Designing a minibinder for Cu-Zn superoxide dismutase

The target was Cu-Zn superoxide dismutase, with this sequence: MYIQHGPYRQTYASETAQAHFLSSPLAPDLKGVVQFYQMPYGVEVFVQVEGLPAFRKGKNGKQIGPHGFHIHEKGVCEIGDGKDPFSSAGEHWNPDHQPHGNHAGDFPVLFSNQGRARMIFFTDRFNVRDIIGKSVIIHEGPDDYQSQPSGDAGKRLACAVIERS

The binder started as: MIRIYLDPDFAGYSPRIYLLQVGYLLKMARAAVRRGNRAEARELVEDAARGARFARELLESEIREARRR

Predicted starting complex, target first:
Amino acid sequence: MYIQHGPYRQTYASETAQAHFLSSPLAPDLKGVVQFYQMPYGVEVFVQVEGLPAFRKGKNGKQIGPHGFHIHEKGVCEIGDGKDPFSSAGEHWNPDHQPHGNHAGDFPVLFSNQGRARMIFFTDRFNVRDIIGKSVIIHEGPDDYQSQPSGDAGKRLACAVIERS
Amino acid sequence: MIRIYLDPDFAGYSPRIYLLQVGYLLKMARAAVRRGNRAEARELVEDAARGARFARELLESEIREARRR
Repeated sequence: MYIQHGPYRQTYASETAQAHFLSSPLAPDLKGVVQFYQMPYGVEVFVQVEGLPAFRKGKNGKQIGPHGFHIHEKGVCEIGDGKDPFSSAGEHWNPDHQPHGNHAGDFPVLFSNQGRARMIFFTDRFNVRDIIGKSVIIHEGPDDYQSQPSGDAGKRLACAVIERS
Repeated sequence: MIRIYLDPDFAGYSPRIYLLQVGYLLKMARAAVRRGNRAEARELVEDAARGARFARELLESEIREARRR
């Protein structure tokens, strides 16, 4: 069968949500949006971000990019004192009590192309109504989809509260 | 199940970025195999194959450009 998941078509979504990123001091120029479109058998997710850091090794030797990208359980995006931004968002959203790599909110990593990332994906792991009031977080480092509890993705660059739209 | 839609017009990736993305899609597919989720692994491998085709097309274009020197 040659049917592919096509690009989002807004006129077919029964429910929508979106999340606009707040940046941290680690990536102060970061901005973007995640859009969630409810489809009959899952959710189409549309990601558009700019201001991501360059793909490189960081000061501590840890890899910067491609960026871990996850739903977190709390829709609270607080920078605090700047040392551990967005810890207020809590743990990865894990409604089915699964290990990391299999959380409902474990998304594909974001690839910076000269600071910009764009991605569309489909997931059947949740419905739009399940994620309202949670947050989406972009991490500094890559997700290995295996290490517990968070894929070793490192600090948080940006946080976005998921709101019905 | 997670399935990534790779659209060159929307993504704007270079061949290098597509190749890196393919590598991560295969990493995700291996994790799905370890969890016993063959359907997800198959979809991720199919997405990786599509990404590799996009990389090839861009490289072919760059080769043609270089030959016009």

All structures and binding effects described here were computed, and none was observed in an experiment.

The first step made the edits Arg3Pro, Ile4Trp and Tyr13Gln in the starting binder. In its first strand, Arg3 paired backbones with target Phe122 and Ile4 rested on target Pro108, while the loop residue Tyr13 touched target Asn113 and hydrogen-bonded to target Arg118. The complex was predicted to form far less readily, and no reliable pose emerged. Proline lacks the backbone NH used in strand pairing, which may have contributed.

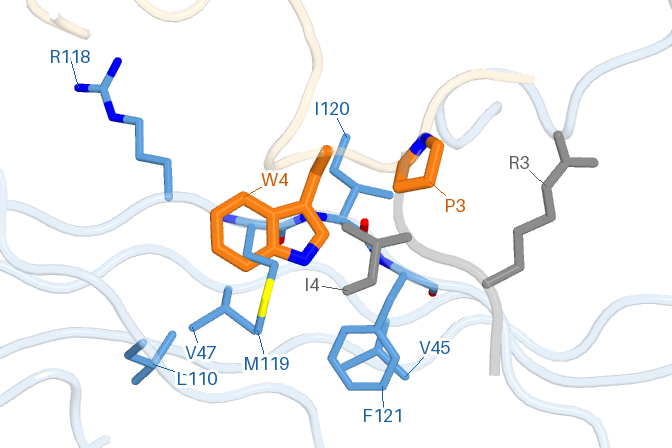
Ile4Trp and Arg3Pro overlaid on the earlier pose near target Ile120 and Phe121, with old side chains gray, new ones orange and target residues blue. Only one of the repeated predictions is pictured each time, with dashes for its possible hydrogen bonds; the discussion ignores those that don't recur across predictions.

The next step combined Met1His, Tyr24Phe and Met28Leu. Met1 bonded through its backbone to target Asp124. On the first helix, Tyr24 lay against target Pro66, Val109, Phe111 and Pro142, and Met28 against target Pro108 and Tyr145. The complex was likely looser than with the current lead, still the starting design. The binder could not be placed with confidence, so contacts offered no explanation.

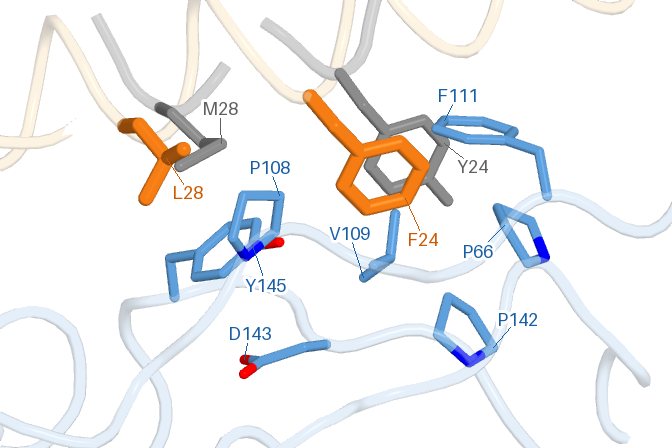
Tyr24Phe and Met28Leu near target Pro108, Phe111 and Tyr145.

Phe10Gln and Gln21His followed. Phe10, in the loop after the strand, covered target Arg118 and Ile120, and Gln21 on the first helix touched target Phe111. Binding was expected to decrease, and the pose was uncertain. Trading a greasy ring for a polar amide may have cost hydrophobic contact.

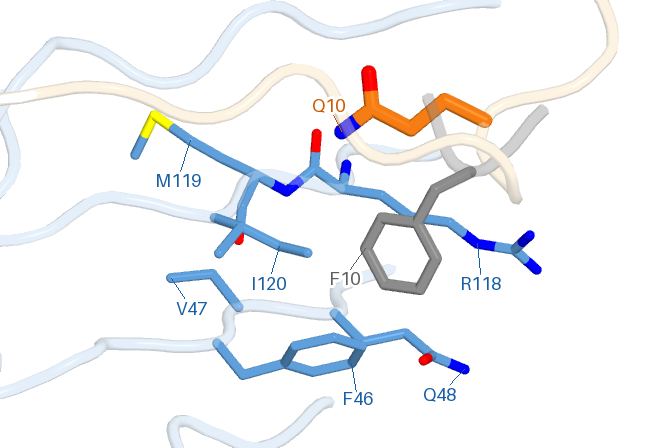
Phe10Gln overlaid on the earlier pose beside target Arg118 and Ile120.

Phe10Gln was then joined by Lys27Glu and Arg50Gln. Lys27 on the first helix lay against target Asp144, and Arg50 on the second against target Gln4. This binder underperformed the current lead in predicted binding. Gln10 kept target Arg118 but lost Ile120, and neither Glu27 nor Gln50 held a lasting contact. Lost packing and an acid placed near the target's aspartate were both plausible causes.

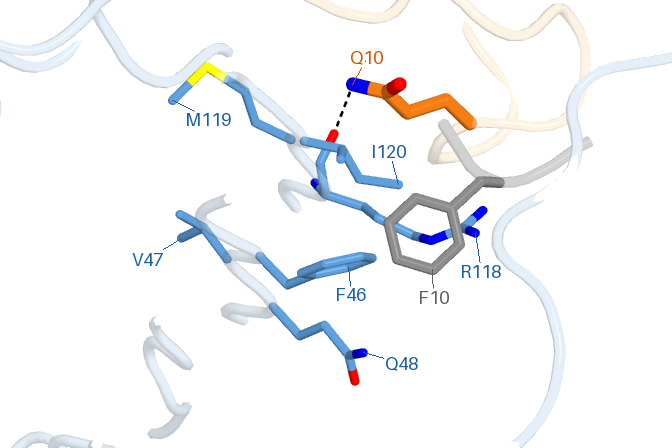
Phe10Gln with target Phe46, Arg118 and Ile120.

Next came Tyr13Leu, Lys27Glu and Arg50Glu, replacing residues that met target Asn113 and Arg118, Asp144, and Gln4, respectively. Calculations indicated that these edits disfavored complex formation. No dependable pose resulted, though charge repulsion between Glu27 and target Asp144 was again a possibility.

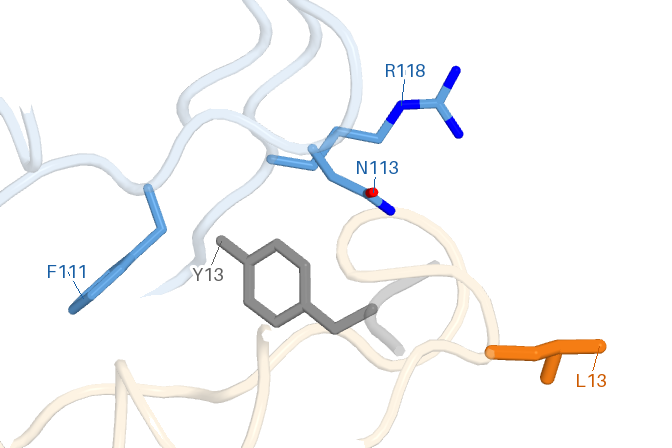
Tyr13Leu overlaid on the earlier pose near target Phe111, Asn113 and Arg118.

Another step brought Arg16Glu, Ala31Val and Glu40Ala. On the first helix, Arg16 grazed target Phe55 and Ala31 grazed target Tyr145, while Glu40 on the second formed a salt bridge with target Arg125. The complex was predicted to form less readily, with no clear pose. Alanine cannot make that salt bridge, but its share of the loss was not isolated.

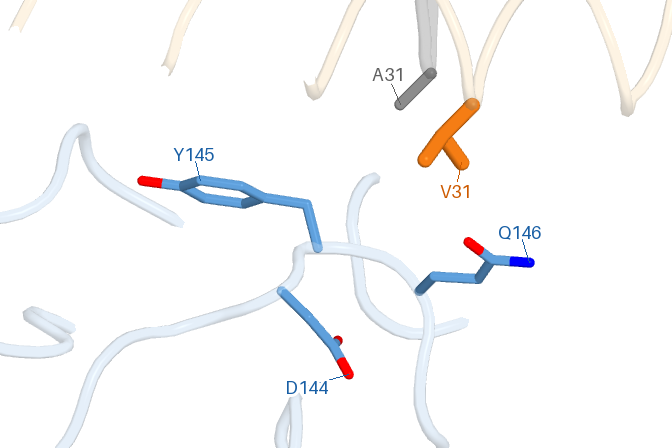
Ala31Val near target Asp144, Tyr145 and Gln146.

Asn37Arg, in the loop between the helices, was paired with Phe54Tyr on the second helix. Neither old residue touched the target consistently. The complex was likely tighter, and this variant became the current lead. Arg37 sat near the like-charged target Arg125, and Tyr54 stayed off the interface. Elsewhere, Met1 gained a backbone hydrogen bond to target Thr123 and Phe10 reached target Met119, while Arg34 and Arg35 lost hydrogen bonds. The edited residues' own contacts did not explain the gain.

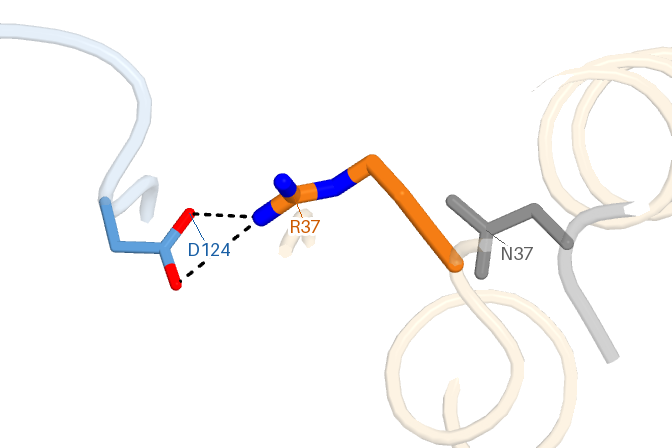
Asn37Arg near target Asp124.

On this new background came Tyr13Leu, Gln21His and Arg37Thr. Tyr13 touched target Asn113, Gln21 touched target Phe111, and Arg37 was near target Arg125. Binding was expected to fall sharply, and the pose was unresolved. Gln21His had now appeared in two setbacks, though never alone.

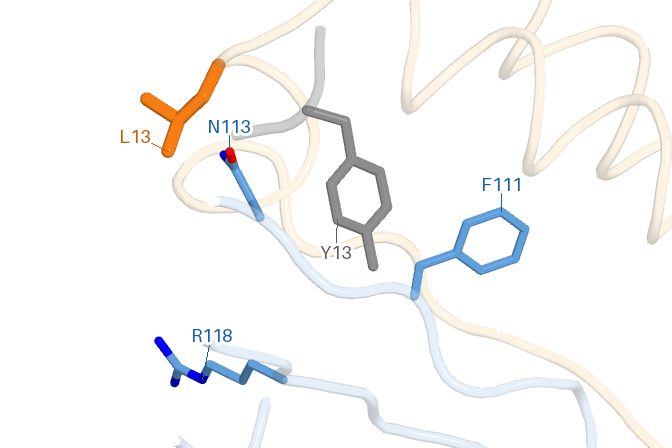
Tyr13Leu with target Phe111, Asn113 and Arg118.

Met1Tyr, Ile2Asn and Gln21Leu came next. Met1 rested on target Phe122 and bonded to target Thr123 and Asp124, Ile2 lay on target Pro108 and Arg125, and Gln21 met target Phe111. The variant trailed the current lead in modelled binding. Tyr1 kept only a backbone bond to target Asp124, and Asn2 exchanged its packing for a hydrogen bond to target Thr123. Leu21 still met target Phe111, but Glu40 lost its salt bridge. The new polar bond probably did not repay the loosening of the strand.

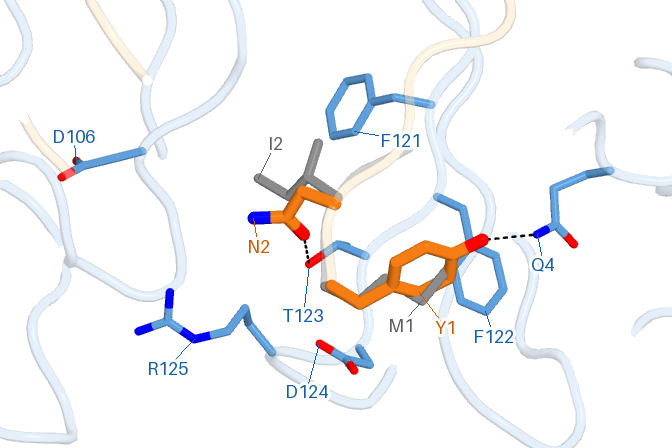
Ile2Asn and Met1Tyr near target Phe121, Phe122, Thr123 and Asp124.

The following step joined Tyr13Leu, Ile17Val and Lys27Tyr. Tyr13 touched target Asn113, Ile17 on the first helix touched target Phe111, and Lys27 only brushed target Asp144 and Tyr145. Calculations indicated that the trio favored complex formation, and it became the current lead. Leu13 settled against target Phe111 and Ser112, Val17 stayed on Phe111, and Tyr27 brushed target Tyr145. Leucine plausibly suited the target's aromatic ring, but it had also appeared in two losing variants, so any benefit seemed to depend on the accompanying edits.

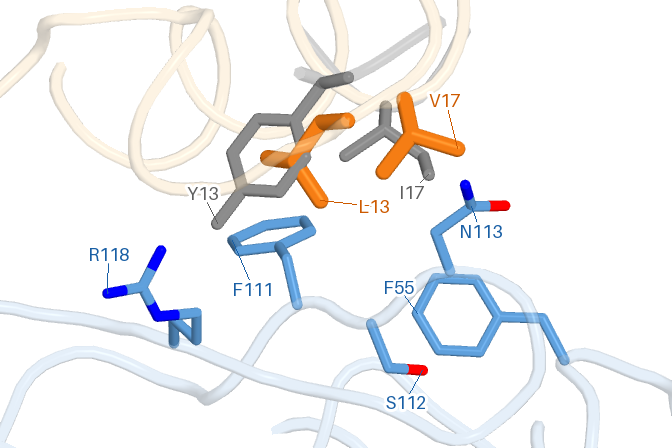
Tyr13Leu and Ile17Val near target Phe111, Ser112 and Asn113.

Tyr5Phe and Ala11Val then altered the loop after the strand. Tyr5 lay against target His5 and Ile120 and paired backbones with the latter, while Ala11 skimmed target Arg118. The complex was predicted to form much less readily. With no trustworthy pose, it was unclear whether the missing hydroxyl or the bulkier valine mattered.

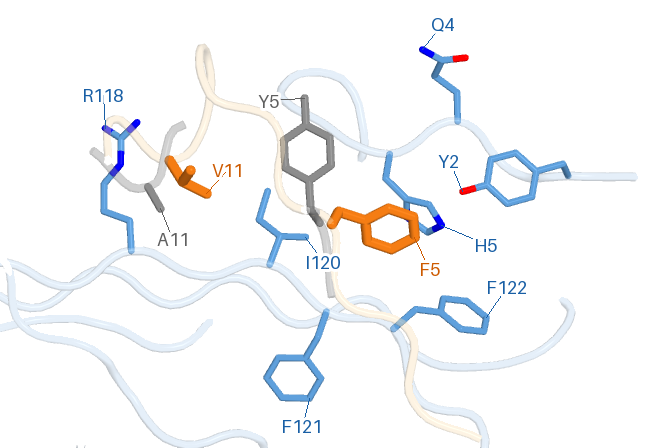
Tyr5Phe and Ala11Val near target His5, Arg118 and Ile120.

Met1Gln, Leu20Pro and Arg37Glu were tried together. Met1 bonded to target Asp124, Leu20 on the first helix rested on target Phe111, and Arg37 by now hydrogen-bonded to target Gly101 and Asn102. The complex was likely far looser than with the current lead, and its pose was undetermined. A proline within a helix breaks backbone hydrogen bonding and could have distorted the binding face.

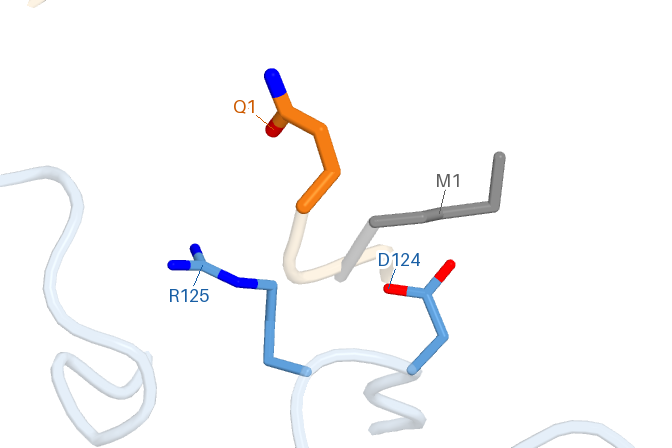
Met1Gln near target Asp124 and Arg125.

Tyr5His, Leu20Val and Tyr24Val made up the next step. Tyr5 met target His5 and Ile120, Leu20 met target Phe111, and Tyr24 spanned target Pro66, Val109 and Phe111. Binding was expected to decrease greatly. The binder shifted, with His5 still paired to target Ile120 and now bonding to target Glu44. Val20 moved to target Asn113, Val24 kept only target Phe111, and Leu13 lost that ring. The valines were probably too short to cover the hydrophobic patch, and they also suit helices poorly.

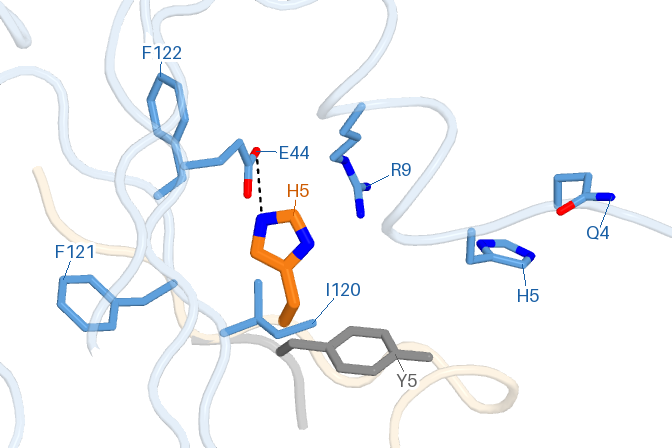
Tyr5His with target Glu44, Ile120 and Phe121.

Then came Met28Arg, Ala31Leu and Ala39Glu. Met28 lay on target Pro108 and Tyr145, Ala31 had slight contact with that tyrosine, and Ala39 on the second helix had no regular partner. This binder outperformed the current lead in predicted binding and replaced it. Arg28 and Leu31 both pressed on target Tyr145, while Glu39 stayed clear. Tyr27 gained a hydrogen bond to target Gln146, and Arg35 left target His100 and Asn102 for the backbone of Tyr145. Long side chains can cover an aromatic ring better than alanine, a possible source of the shared gain.

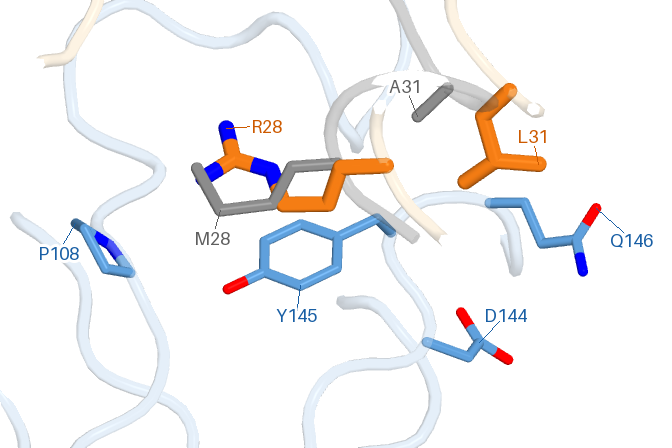
Met28Arg and Ala31Leu near target Pro108, Tyr145 and Gln146.

Ile2Tyr and Phe10Asp followed. Ile2 sat on target Pro108 and Phe121, and Phe10 nestled among target Phe46, Arg118, Met119 and Ile120. Calculations indicated that the pair strongly disfavored complex formation. Asp10 formed a salt bridge with target Arg118, but Tyr2 found no stable contact. The pose moved, and Met1 and Arg3 lost their backbone pairing. The salt bridge apparently could not replace the hydrophobic anchors.

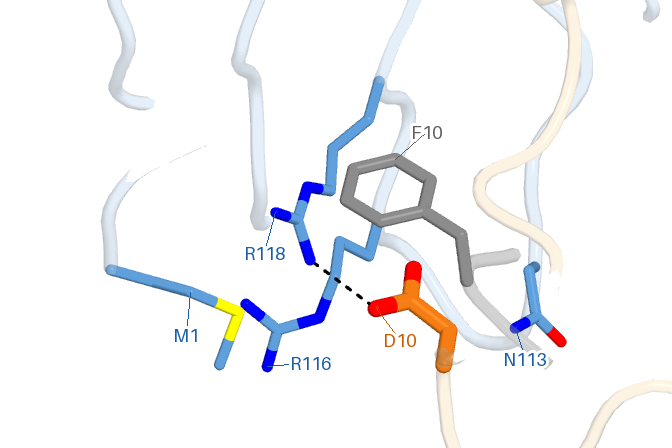
Phe10Asp near target Asn113, Arg116 and Arg118, with the old binder overlaid on the new pose.

Another step combined Leu13Thr, Gln21Tyr and Arg37Leu. Leu13 touched target Phe111 and Ser112, Gln21 also touched Phe111, and Arg37 rested on target Asn102. The complex was predicted to form far less readily, without a credible pose. Threonine's smaller, more polar side chain may have covered the target's ring less well.

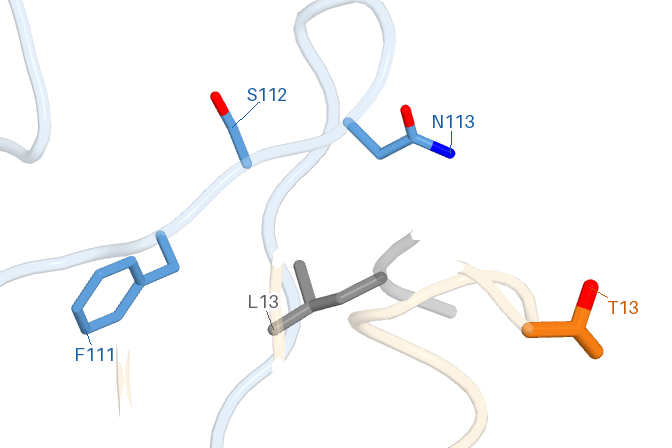
Leu13Thr overlaid on the earlier pose near target Phe111, Ser112 and Asn113.

Leu13Ile, Arg28Lys and Arg34His came next. Leu13 met target Phe111 and Ser112, Arg28 met target Tyr145, and Arg34 on the first helix grazed target Gln146. The complex was likely much looser than with the current lead. No firm pose was available to explain it. Isoleucine branches closer to the backbone and lysine lacks arginine's flat guanidinium, so even these similar residues may have fitted differently.

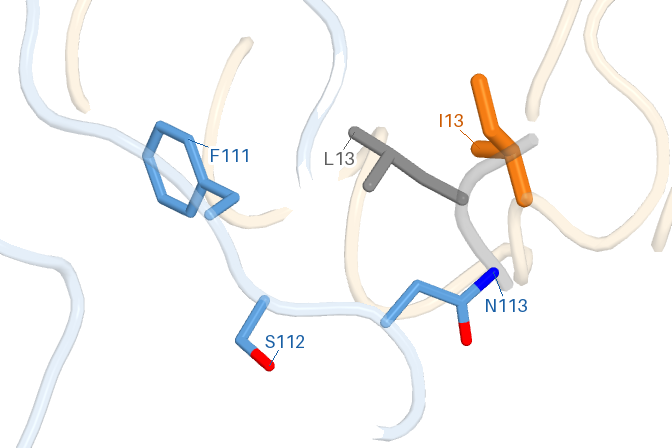
Leu13Ile with target Phe111, Ser112 and Asn113.

Asp7Arg, Phe10Ile and Tyr27Asp were then made together. The loop residue Asp7 had no consistent contact, Phe10 lay among target Phe46, Arg118, Met119 and Ile120, and Tyr27 bonded to target Asp144 and Gln146. Binding was expected to drop steeply. Arg7 and Asp27 made no lasting contacts, and Ile10 kept its backbone bond to target Arg118 but packed only against Ile120. Leu13 also lost target Phe111 and Ser112. Isoleucine seemed too small for the site, and an acid again seemed ill suited near target Asp144.

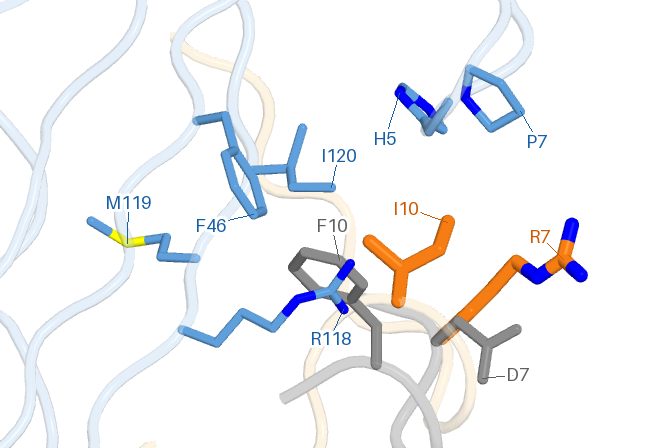
Phe10Ile and Asp7Arg near target Phe46, Arg118 and Ile120.

The best design overall carried Tyr13Leu, Ile17Val, Lys27Tyr, Met28Arg, Ala31Leu, Asn37Arg, Ala39Glu and Phe54Tyr. It was predicted to bind far better than the start, with a confidently modelled interface.

Its sequence was: MIRIYLDPDFAGLSPRVYLLQVGYLLYRARLAVRRGRREEARELVEDAARGARYARELLESEIREARRR

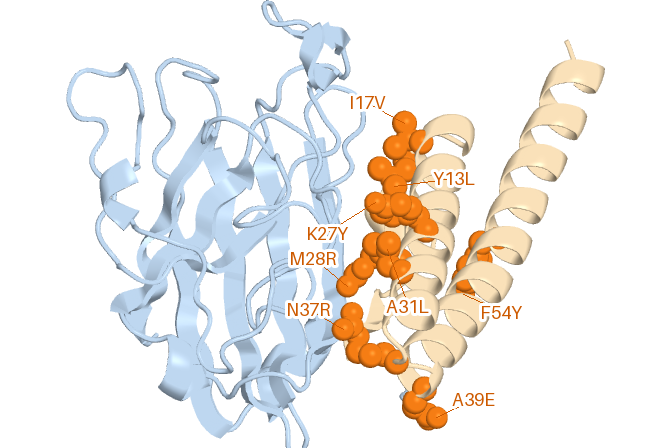
The final complex, with the target pale blue, the binder pale orange and side chains that differ from the start as orange spheres.

The predictions favored a binder whose Met1, Arg3 and Tyr5 paired backbones with target Asp124, Phe122 and Ile120, with hydrophobic Ile2 and Ile4 on target Pro108. They favored a large aromatic at binder position 10, against target Phe46 and Arg118 through Ile120. Target Phe111 was best surrounded by the binder's Leu13, Val17, Leu20, Gln21 and Tyr24, and target Tyr145 by the bulky Tyr24, Arg28 and Leu31. The binder's Tyr27 added hydrogen bonds to target Asp144 and Gln146, and its Arg37 rested on target Asn102.

Since edits always came in groups, the cautions were tentative. The predictions argued against proline in the binder's strand or first helix, acids at position 27, smaller residues at 10, 20 and 24, and replacing Ile2 or Tyr5. They also disfavored giving up hydrophobic packing for a new hydrogen bond or salt bridge.